# Reshaping a minibinder for a Clostridium tetratricopeptide repeat protein

The starting design, a 76-residue minibinder, rests its third and fourth helices against a Clostridium tetratricopeptide repeat protein, or possibly one domain of it. Helix 3 covers the target's His15, Met18 and His19, while arginine-rich helix 4 faces the target's acidic Glu63, Glu93, Asp129 and Glu130.

Target: MEKLILDNELSKVIHDLMHESNKEYNEGKYDKVIEILKKAWLKLPNPKENYSESYHLAQSICEAYILINNFEEAKKWSNEFSRCATFRIDSGERYFLAAKVLFGLERFDMAQKYFAVANKMSDGRCFEDEDDKYINFFKKSIIKD

Starting design: MEREFIVETADGRRRVPVRLSEEEFDRLTPEELRERIREAFRRAGLSEEDFERFSAQVGGMNPRRFRREIRHKLFR

Predicted complex (target, then binder):
């Protein structure tokens, strides 16, 4: 996959929107975060997945949907995220985000499998600084008979 | 050991050197890490605005994602 670079003017517009979304994130206004980040997503040229910004936008949109418990939309964006910026070395981030979505959907068998893959790829680091519910779930799931 | 990462700014690509071992990284709190990276931006001649825009790109004010992205850039 070839990495494409935004021209300076479009880069500024998209990065300004990402900066704006952070203000809403810090105020817990996750619906506004989604709105702003989707505006930035729409401004990405095709093929969107060839721009590094697509990785961060899709990940952020998905995480915002997780925070508002809209796991059906989160699943769509985790799928989108998996296709973004594949020139980037992956240490399990795509599997881990998908696992969080599956956990929220209460698809626990699949969530365990995806967490296991992410855990192996990251040598355990994928759970760092995440909500403890995910690592607690994972630890209990591997102890079963 | 000195590591570095590339930051894309409005004026082009810039190098940001960071003196930080992976062991030291693991000992820092997310807030301490953020300040260490802010200082690295300053030393590289980048503005506070440049740092805030970079921070927004990689995780914004979310310390969990910011820390994860910095690890990826420095130690992947």
């Amino acid at each position: 996959m070839e990495k494409l670079i935004l021209d300076n003017e479009l880069s500024k517009v998209i990065h300004d929107l990402m900066h704006e979304s952070n203000k809403e994130y810090n105020e817990g206004k996750y619906d506004k975060v989604i709105e702003i980040l989707k505006k930035a997503w729409l401004k990405l040229p095709n093929p969107k997945e060839n721009y590094s910004e697509s990785y961060h936008l899709a990940q952020s949109i998905c995480e915002a949907y997780i925070l508002i418990n809209n796991f059906e939309e989160a699943k769509k964006w985790s799928n989108e995220f998996s296709r973004c910026a594949t020139f980037r070395i992956d240490s399990g981030e795509r599997y881990f985000l998908a696992a969080k979505v599956l956990f929220g959907l209460e698809r626990f068998d699949m969530a365990q499998k995806y967490f296991a893959v992410a855990n192996k790829m990251s040598d355990g680091r994928c759970f760092e600084d995440e909500d403890d519910k995910y690592i607690n779930f994972f630890k209990k799931s591997i102890i079963k008979d | 050991m000195e590591r570095e990462f590339i930051v894309e700014t409005a004026d082009g690509r810039r190098r940001v050197p960071v003196r930080l071992s992976e062991e030291e990284f693991d000992r820092l709190t997310p807030e301490e890490l953020r300040e260490r990276i802010r200082e690295a931006f300053r030393r590289a001649g980048l503005s506070e605005e440049d740092f805030e825009r970079f921070s927004a790109q990689v995780g914004g004010m979310n310390p969990r994602r910011f820390r994860r992205e910095i690890r990826h850039k420095l130690f992947r």

All structures and binding effects here come from a prediction model, not from laboratory measurements. Each round makes replacements in the binder and is compared with the working design, the best so far.

## 1. What does A56F + G60E do?

The binder's Ala56 lies against the target's Met18 and His19, and its Gly60 grazes the target's Asn22. The variant is predicted to bind more weakly and cannot be placed reliably. Both replacements add bulk, so crowding is one possible cause.

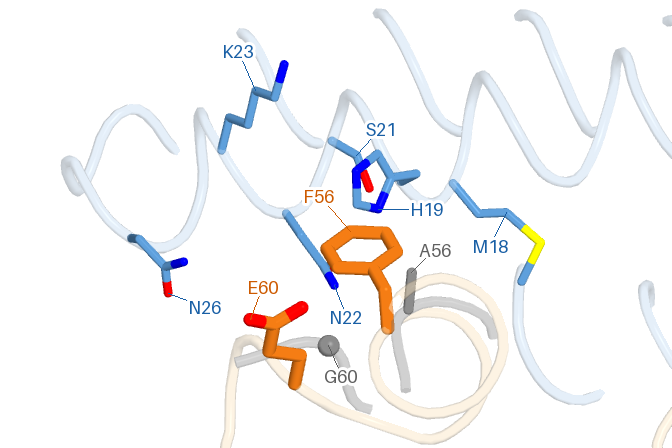
A56F + G60E laid onto the earlier pose near target Met18, His19 and Asn22, with old side chains gray, new ones orange and target residues blue. The close-ups each come from a single predicted structure, whose polar contacts are dashed; a bond that most other predictions lack is treated as absent in the text.

## 2. How does V58I fare?

Val58, in helix 3, only brushes the target's His56. Computed binding goes up sharply, and this becomes the working design. Isoleucine makes the same faint contact, and the binder's Gln57 loses its hydrogen bond to the target's His15, so the contacts do not explain the gain.

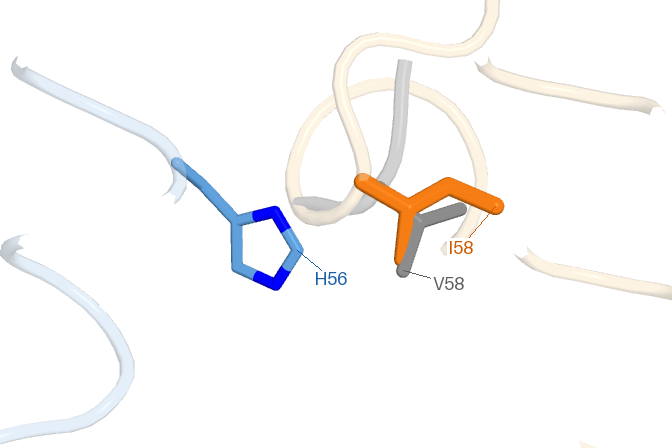
V58I beside target His56.

## 3. What comes of P30N + Q57N + M61V?

In the binder, Pro30 grazes the target's Asp129, Gln57 rests on its His15, and Met61 lies across its Asn22, Tyr25 and Asn26. The result is a far poorer predicted binder, with no dependable pose. Shorter side chains at 57 and 61 might fit less well, but no replacement can be singled out.

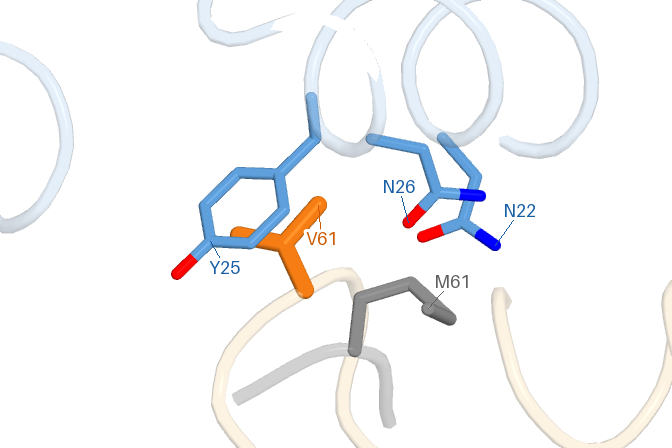
M61V laid onto the earlier pose near target Asn22, Tyr25 and Asn26.

## 4. What about M61A + R64K + E69M?

Besides Met61, with its contacts around the target's Tyr25, this changes Arg64, salt-bridged to the target's Glu93 and Glu130, and Glu69, paired with the target's Arg88. The combination is predicted to be very damaging, leaving the placement uncertain. Methionine cannot form a salt bridge, and lysine may not span acids as arginine does.

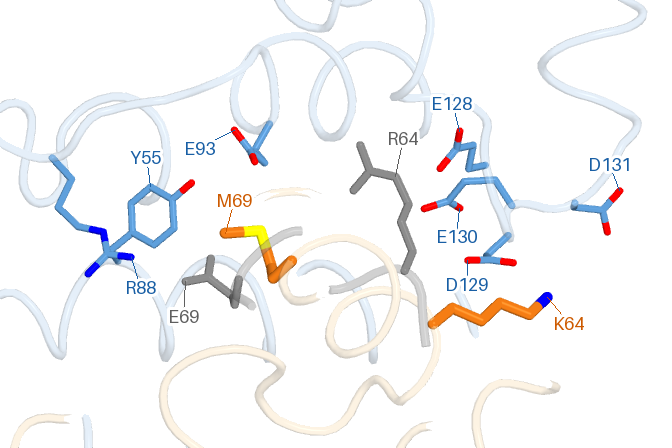
R64K and E69M near target Arg88, Glu93 and Glu130.

## 5. What does Q57V change?

The binder's Gln57 leans on the target's His15. With valine, computed binding is about the same, and the working design stays. Valine touches both His15 and Met18 on the target, suggesting that a small nonpolar group can stand in for glutamine.

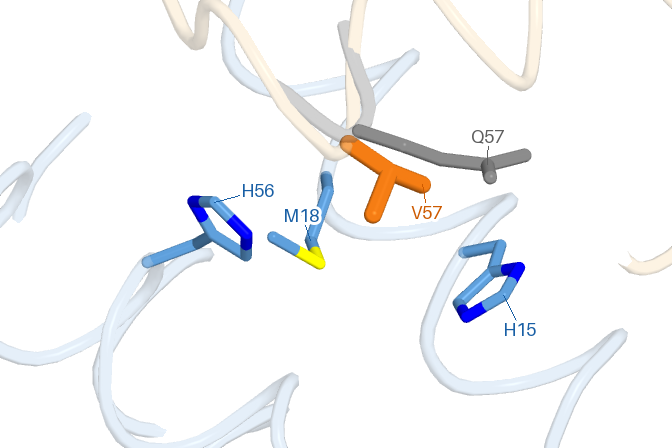
Q57V near target His15 and Met18.

## 6. What follows from R71Y?

Arg71, in helix 4, pairs with the target's Glu128 but also lies against its like-charged Arg125. Tyrosine is predicted to bind much more weakly. It keeps the Arg125 contact without the salt bridge, and the binder's Asn62 loses a hydrogen bond to the target's Glu63. These losses may contribute, as may the ring's bulk.

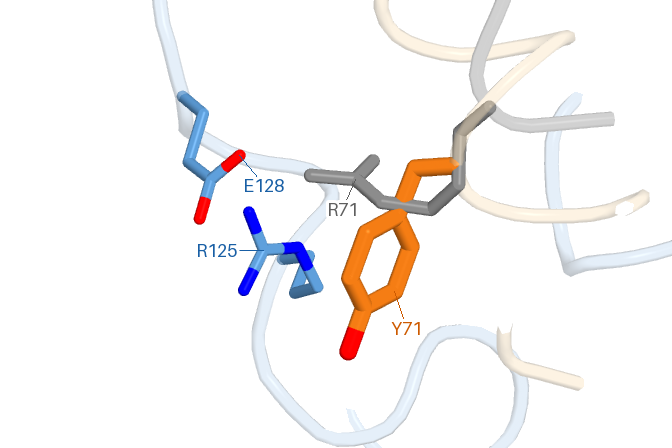
R71Y beside target Arg125 and Glu128.

## 7. How does R64D compare?

The binder's Arg64 bridges the target's Glu93 and Glu130 and touches its Phe96 and Asp129. Computed binding goes down steeply, and no trustworthy pose emerges. A short, negative side chain is probably repelled by the acids that arginine complements.

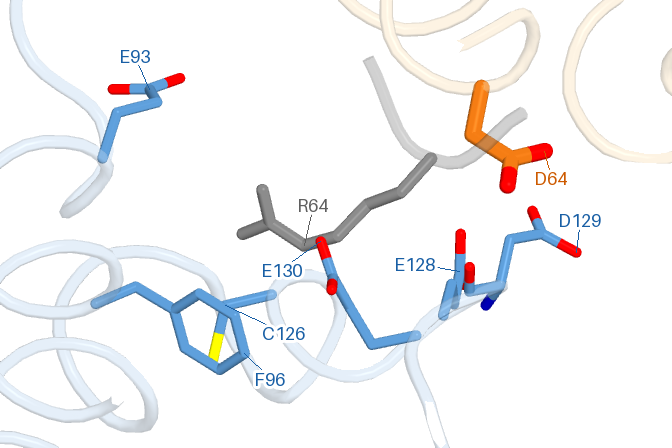
R64D among target Glu93, Phe96, Asp129 and Glu130.

## 8. What happens with R53K + A56E + E69D?

The binder's Arg53 and Glu69 form salt bridges with the target's Asp16 and Arg88 respectively, while its Ala56 sits against the target's His19 and Asn22. This variant scores far below the working design and lacks a reliable placement. Lysine and aspartate keep the charges but shorten the reach, and glutamate may crowd alanine's spot; any could be responsible.

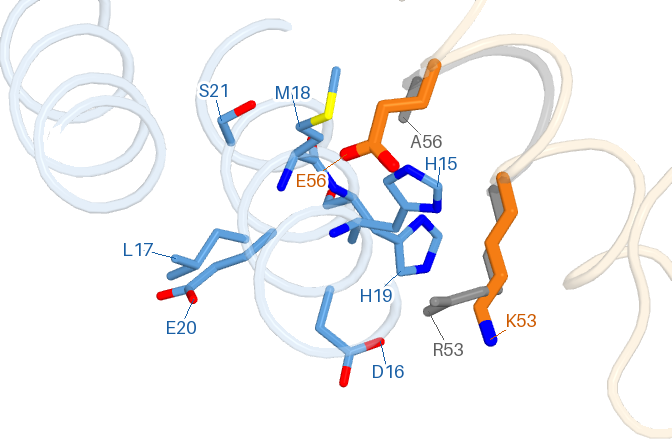
A56E and R53K laid onto the earlier pose near target Asp16, Met18 and His19.

## 9. Where does P30E + E52A + P63Q lead?

The binder's Pro30 and Pro63 skim the target's Asp129, and its Glu52 skims the target's His19 and Asn22. Predicted binding is much weaker, with the pose unresolved. Such faint contacts explain little, though the prolines may help shape the binder.

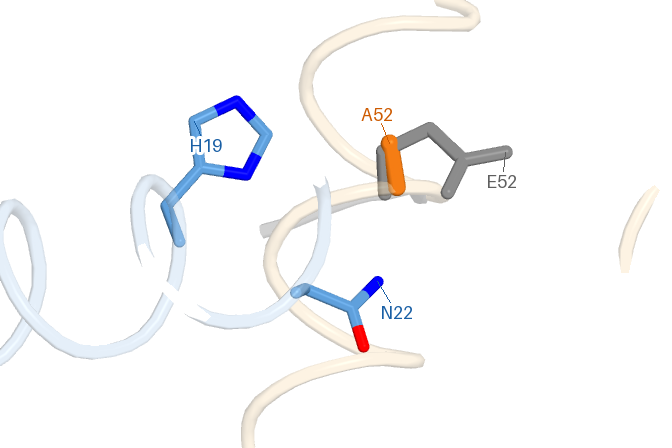
E52A laid onto the earlier pose near target His19 and Asn22.

## 10. What is the effect of E52K + M61I + R71N?

The binder's Glu52 lightly meets the target's His19, Met61 covers its Tyr25 region, and Arg71 contacts its Arg125 and Glu128. The set is predicted to be highly damaging, and the model cannot settle on a pose. Losing arginine at 71 may matter, as in round 6, but that effect is not isolated here.

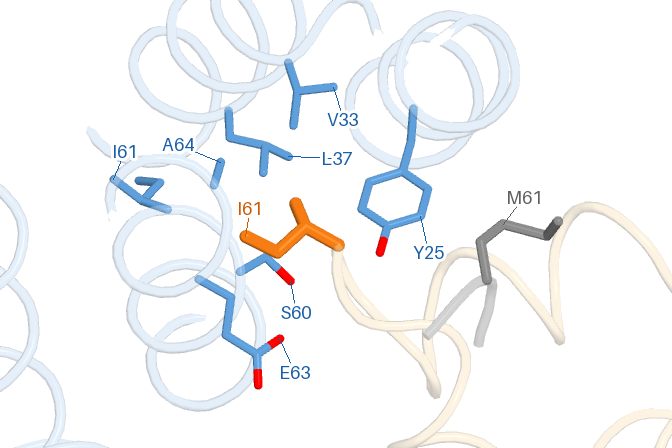
M61I laid onto the earlier pose near target Tyr25, Ser60 and Glu63.

## 11. What does E8M + Q57V bring?

Glu8, on the binder's first strand, has no steady target contact, while Gln57 touches the target's His15. The pair is predicted to bind far more tightly and becomes the working design.

Met8 settles against the target's Asn8, Ser11 and Lys12, and Val57 against its His15 and Met18. The binder's Ala10 backbone and Arg13 gain hydrogen bonds to the target's Lys12 and Asn8 respectively. Since Q57V alone was neutral, methionine probably drives the gain by extending the interface, perhaps with valine's help. Arg71 loses its salt bridge to the target's Glu128, so that pairing appears dispensable.

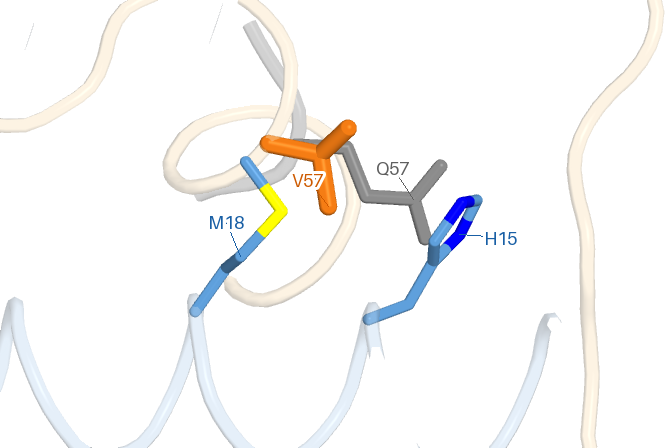
Q57V against target His15 and Met18.

## 12. How does M61G + K73Q + R76D turn out?

The binder's Met61 now touches the target's Tyr25, Ser60, Glu63 and Ala64, and its backbone hydrogen-bonds to the target's Asn22. Lys73 and Arg76 make no lasting contact. The variant is a better predicted binder and is carried forward.

Gly61 keeps the backbone bond, Gln73 stays clear of the target, and Asp76 grazes the target's Ile89. The binder's Ile58 and Arg65 now press against the target's His56 and Ser60 respectively. Glycine may let the loop settle, although the altered charges could matter too.

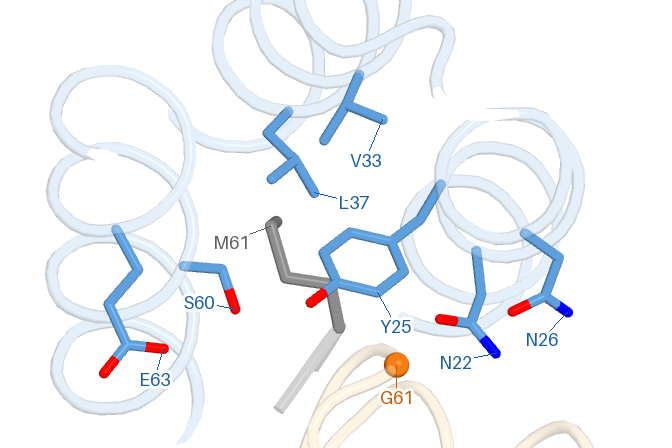
M61G near target Asn22, Tyr25, Ser60 and Glu63.

## 13. What results from E49K + G61A + R71L?

The binder's Glu49 rests on the target's His19, Gly61 bonds to its Asn22, and Arg71 lies along its Arg125. Computed binding goes down. Lys49 keeps only a faint contact, Ala61 and Leu71 keep no steady ones, and the binder's Arg65 loses its salt bridge to the target's Glu63. Together these losses probably outweigh new contacts around the target's Asp129.

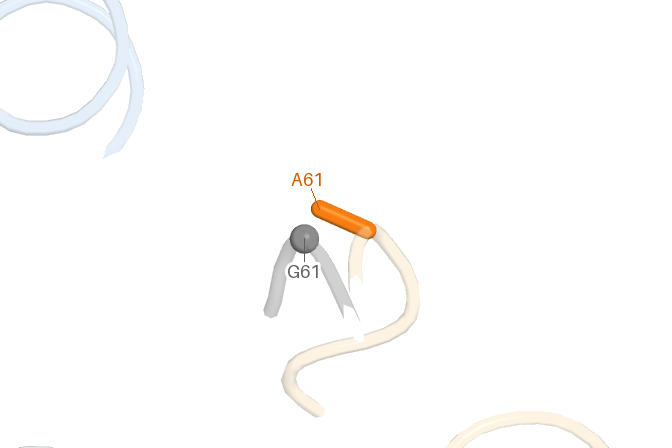
G61A, with the old binder laid onto the new pose and no target residue close enough to draw.

## 14. What does M8H + R53N do?

Met8 spans the target's Asn8, Ser11, Lys12 and His15, and Arg53 pairs with the target's Asp16. The variant is predicted to bind far more weakly. His8 only brushes the target's Ile5, while Asn53 hydrogen-bonds to the target's His19 but forms no salt bridge. The hydrogen bonds from the binder's Ala10 and Arg13 to the target's Lys12 and Asn8 also vanish, suggesting that this edge lifts away.

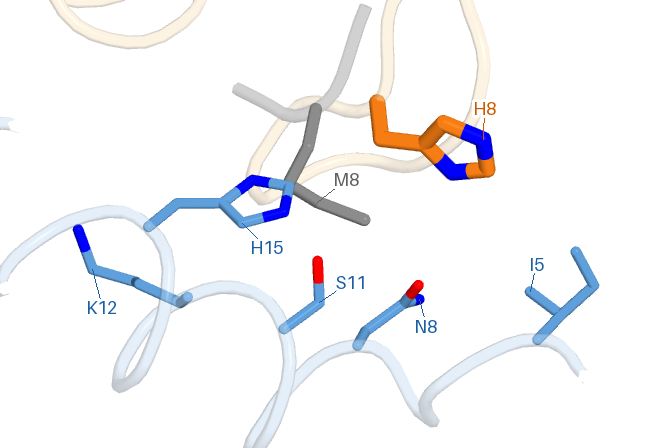
M8H near target Ile5, Asn8, Ser11, Lys12 and His15.

## 15. How does R13F + V57I + N62E fare?

The binder's Arg13 hydrogen-bonds to the target's Leu6 backbone and Asn8, Val57 touches its His15 and Met18, and Asn62 bonds to its Glu63. The design scores well below the working one, a large drop with no credible pose. Phenylalanine cannot make arginine's hydrogen bonds, and Glu62 would face another acid; either may contribute.

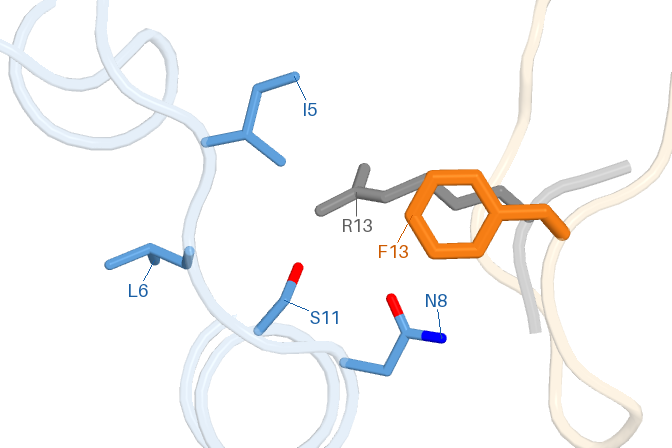
R13F laid onto the earlier pose near target Leu6 and Asn8.

## 16. What comes of R13L + E52H + G60Q?

Arg13 bonds to the target's Leu6 and Asn8, while Glu52 and Gly60 just reach the target's His19 and Asn22 respectively. This is a poorer predicted binder. Leu13 touches the target's Asn8 without hydrogen bonding, His52 loses contact, and Gln60 bonds to the target's Ser21 and Asn22. The pose shifts and the backbone bonds from the binder's Ala10 and Gly61 disappear, so the new contacts seem not to compensate.

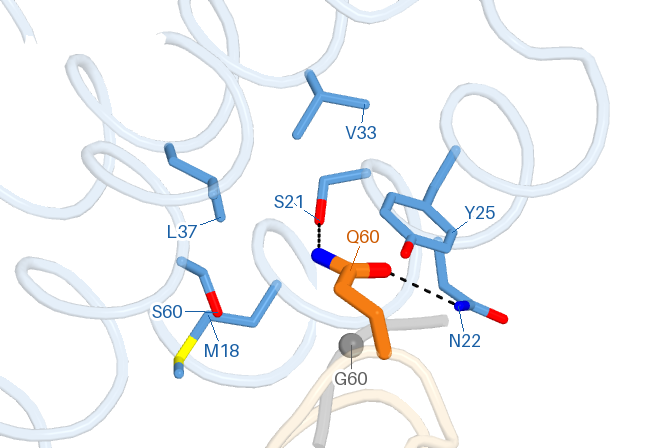
G60Q near target Ser21, Asn22 and Tyr25.

## 17. What happens with A56V + G61F?

The binder's Ala56 sits against the target's His19 and Asn22, and Gly61 bonds to that same Asn22. Computed binding goes down sharply. Val56 meets the target's Met18 and His19, and Phe61 reaches its Tyr25, Val33, Ser60, Glu63 and Ala64. However, the binder's Met8 loses the target's Asn8, Ser11 and Lys12, so added bulk may pry that edge loose.

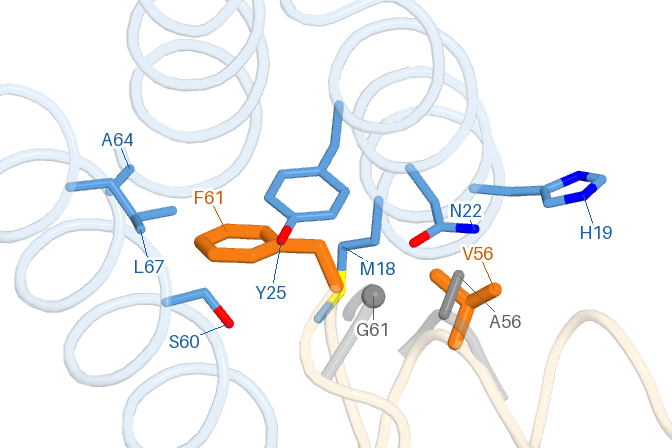
G61F and A56V near target Met18, His19, Asn22 and Tyr25.

## What does this target want from a binder?

The best design comes from round 12 and carries E8M + Q57V + V58I + M61G + K73Q + R76D. It is predicted to bind far more tightly than the start, with a confidently modelled interface.

Final design: MEREFIVMTADGRRRVPVRLSEEEFDRLTPEELRERIREAFRRAGLSEEDFERFSAVIGGGNPRRFRREIRHQLFD

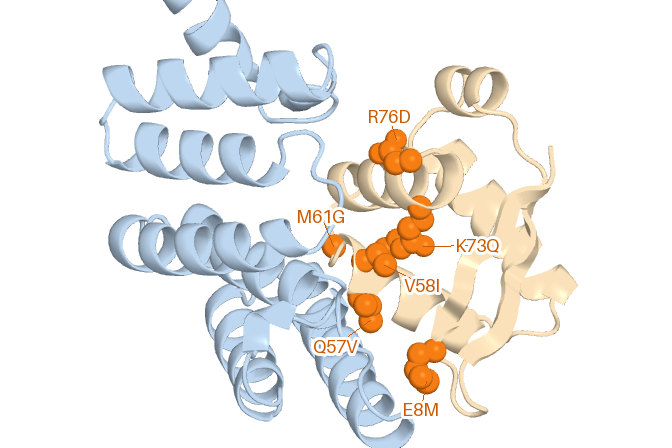
The final complex, target pale blue and binder pale orange, with side chains that differ from the start as orange spheres.

The predictions favor long, positive side chains on helix 4, facing the target's acids. Binder Arg64 pairs with target Glu93 and Glu130, Arg65 with Glu63, Arg67 with Glu128 and Asp129, and Arg68 with Glu93. The binder's Glu69 complements the target's Arg88.

Along the target's stretch from Asn8 to Asn22, they favor flexible, nonpolar methionine at binder position 8, hydrogen-bonding arginine at 13, and arginine at 53 opposite the target's Asp16. The best design keeps small residues at 56, 60 and 61. Valine and glutamine both suit 57, and isoleucine is clearly preferred to valine at 58.

The clearest things to avoid are aspartate at binder position 64 and tyrosine at 71, each tested alone. The predictions also discourage extra bulk at 56, 60 and 61 and shorter salt-bridge partners, though that evidence comes only from combined replacements.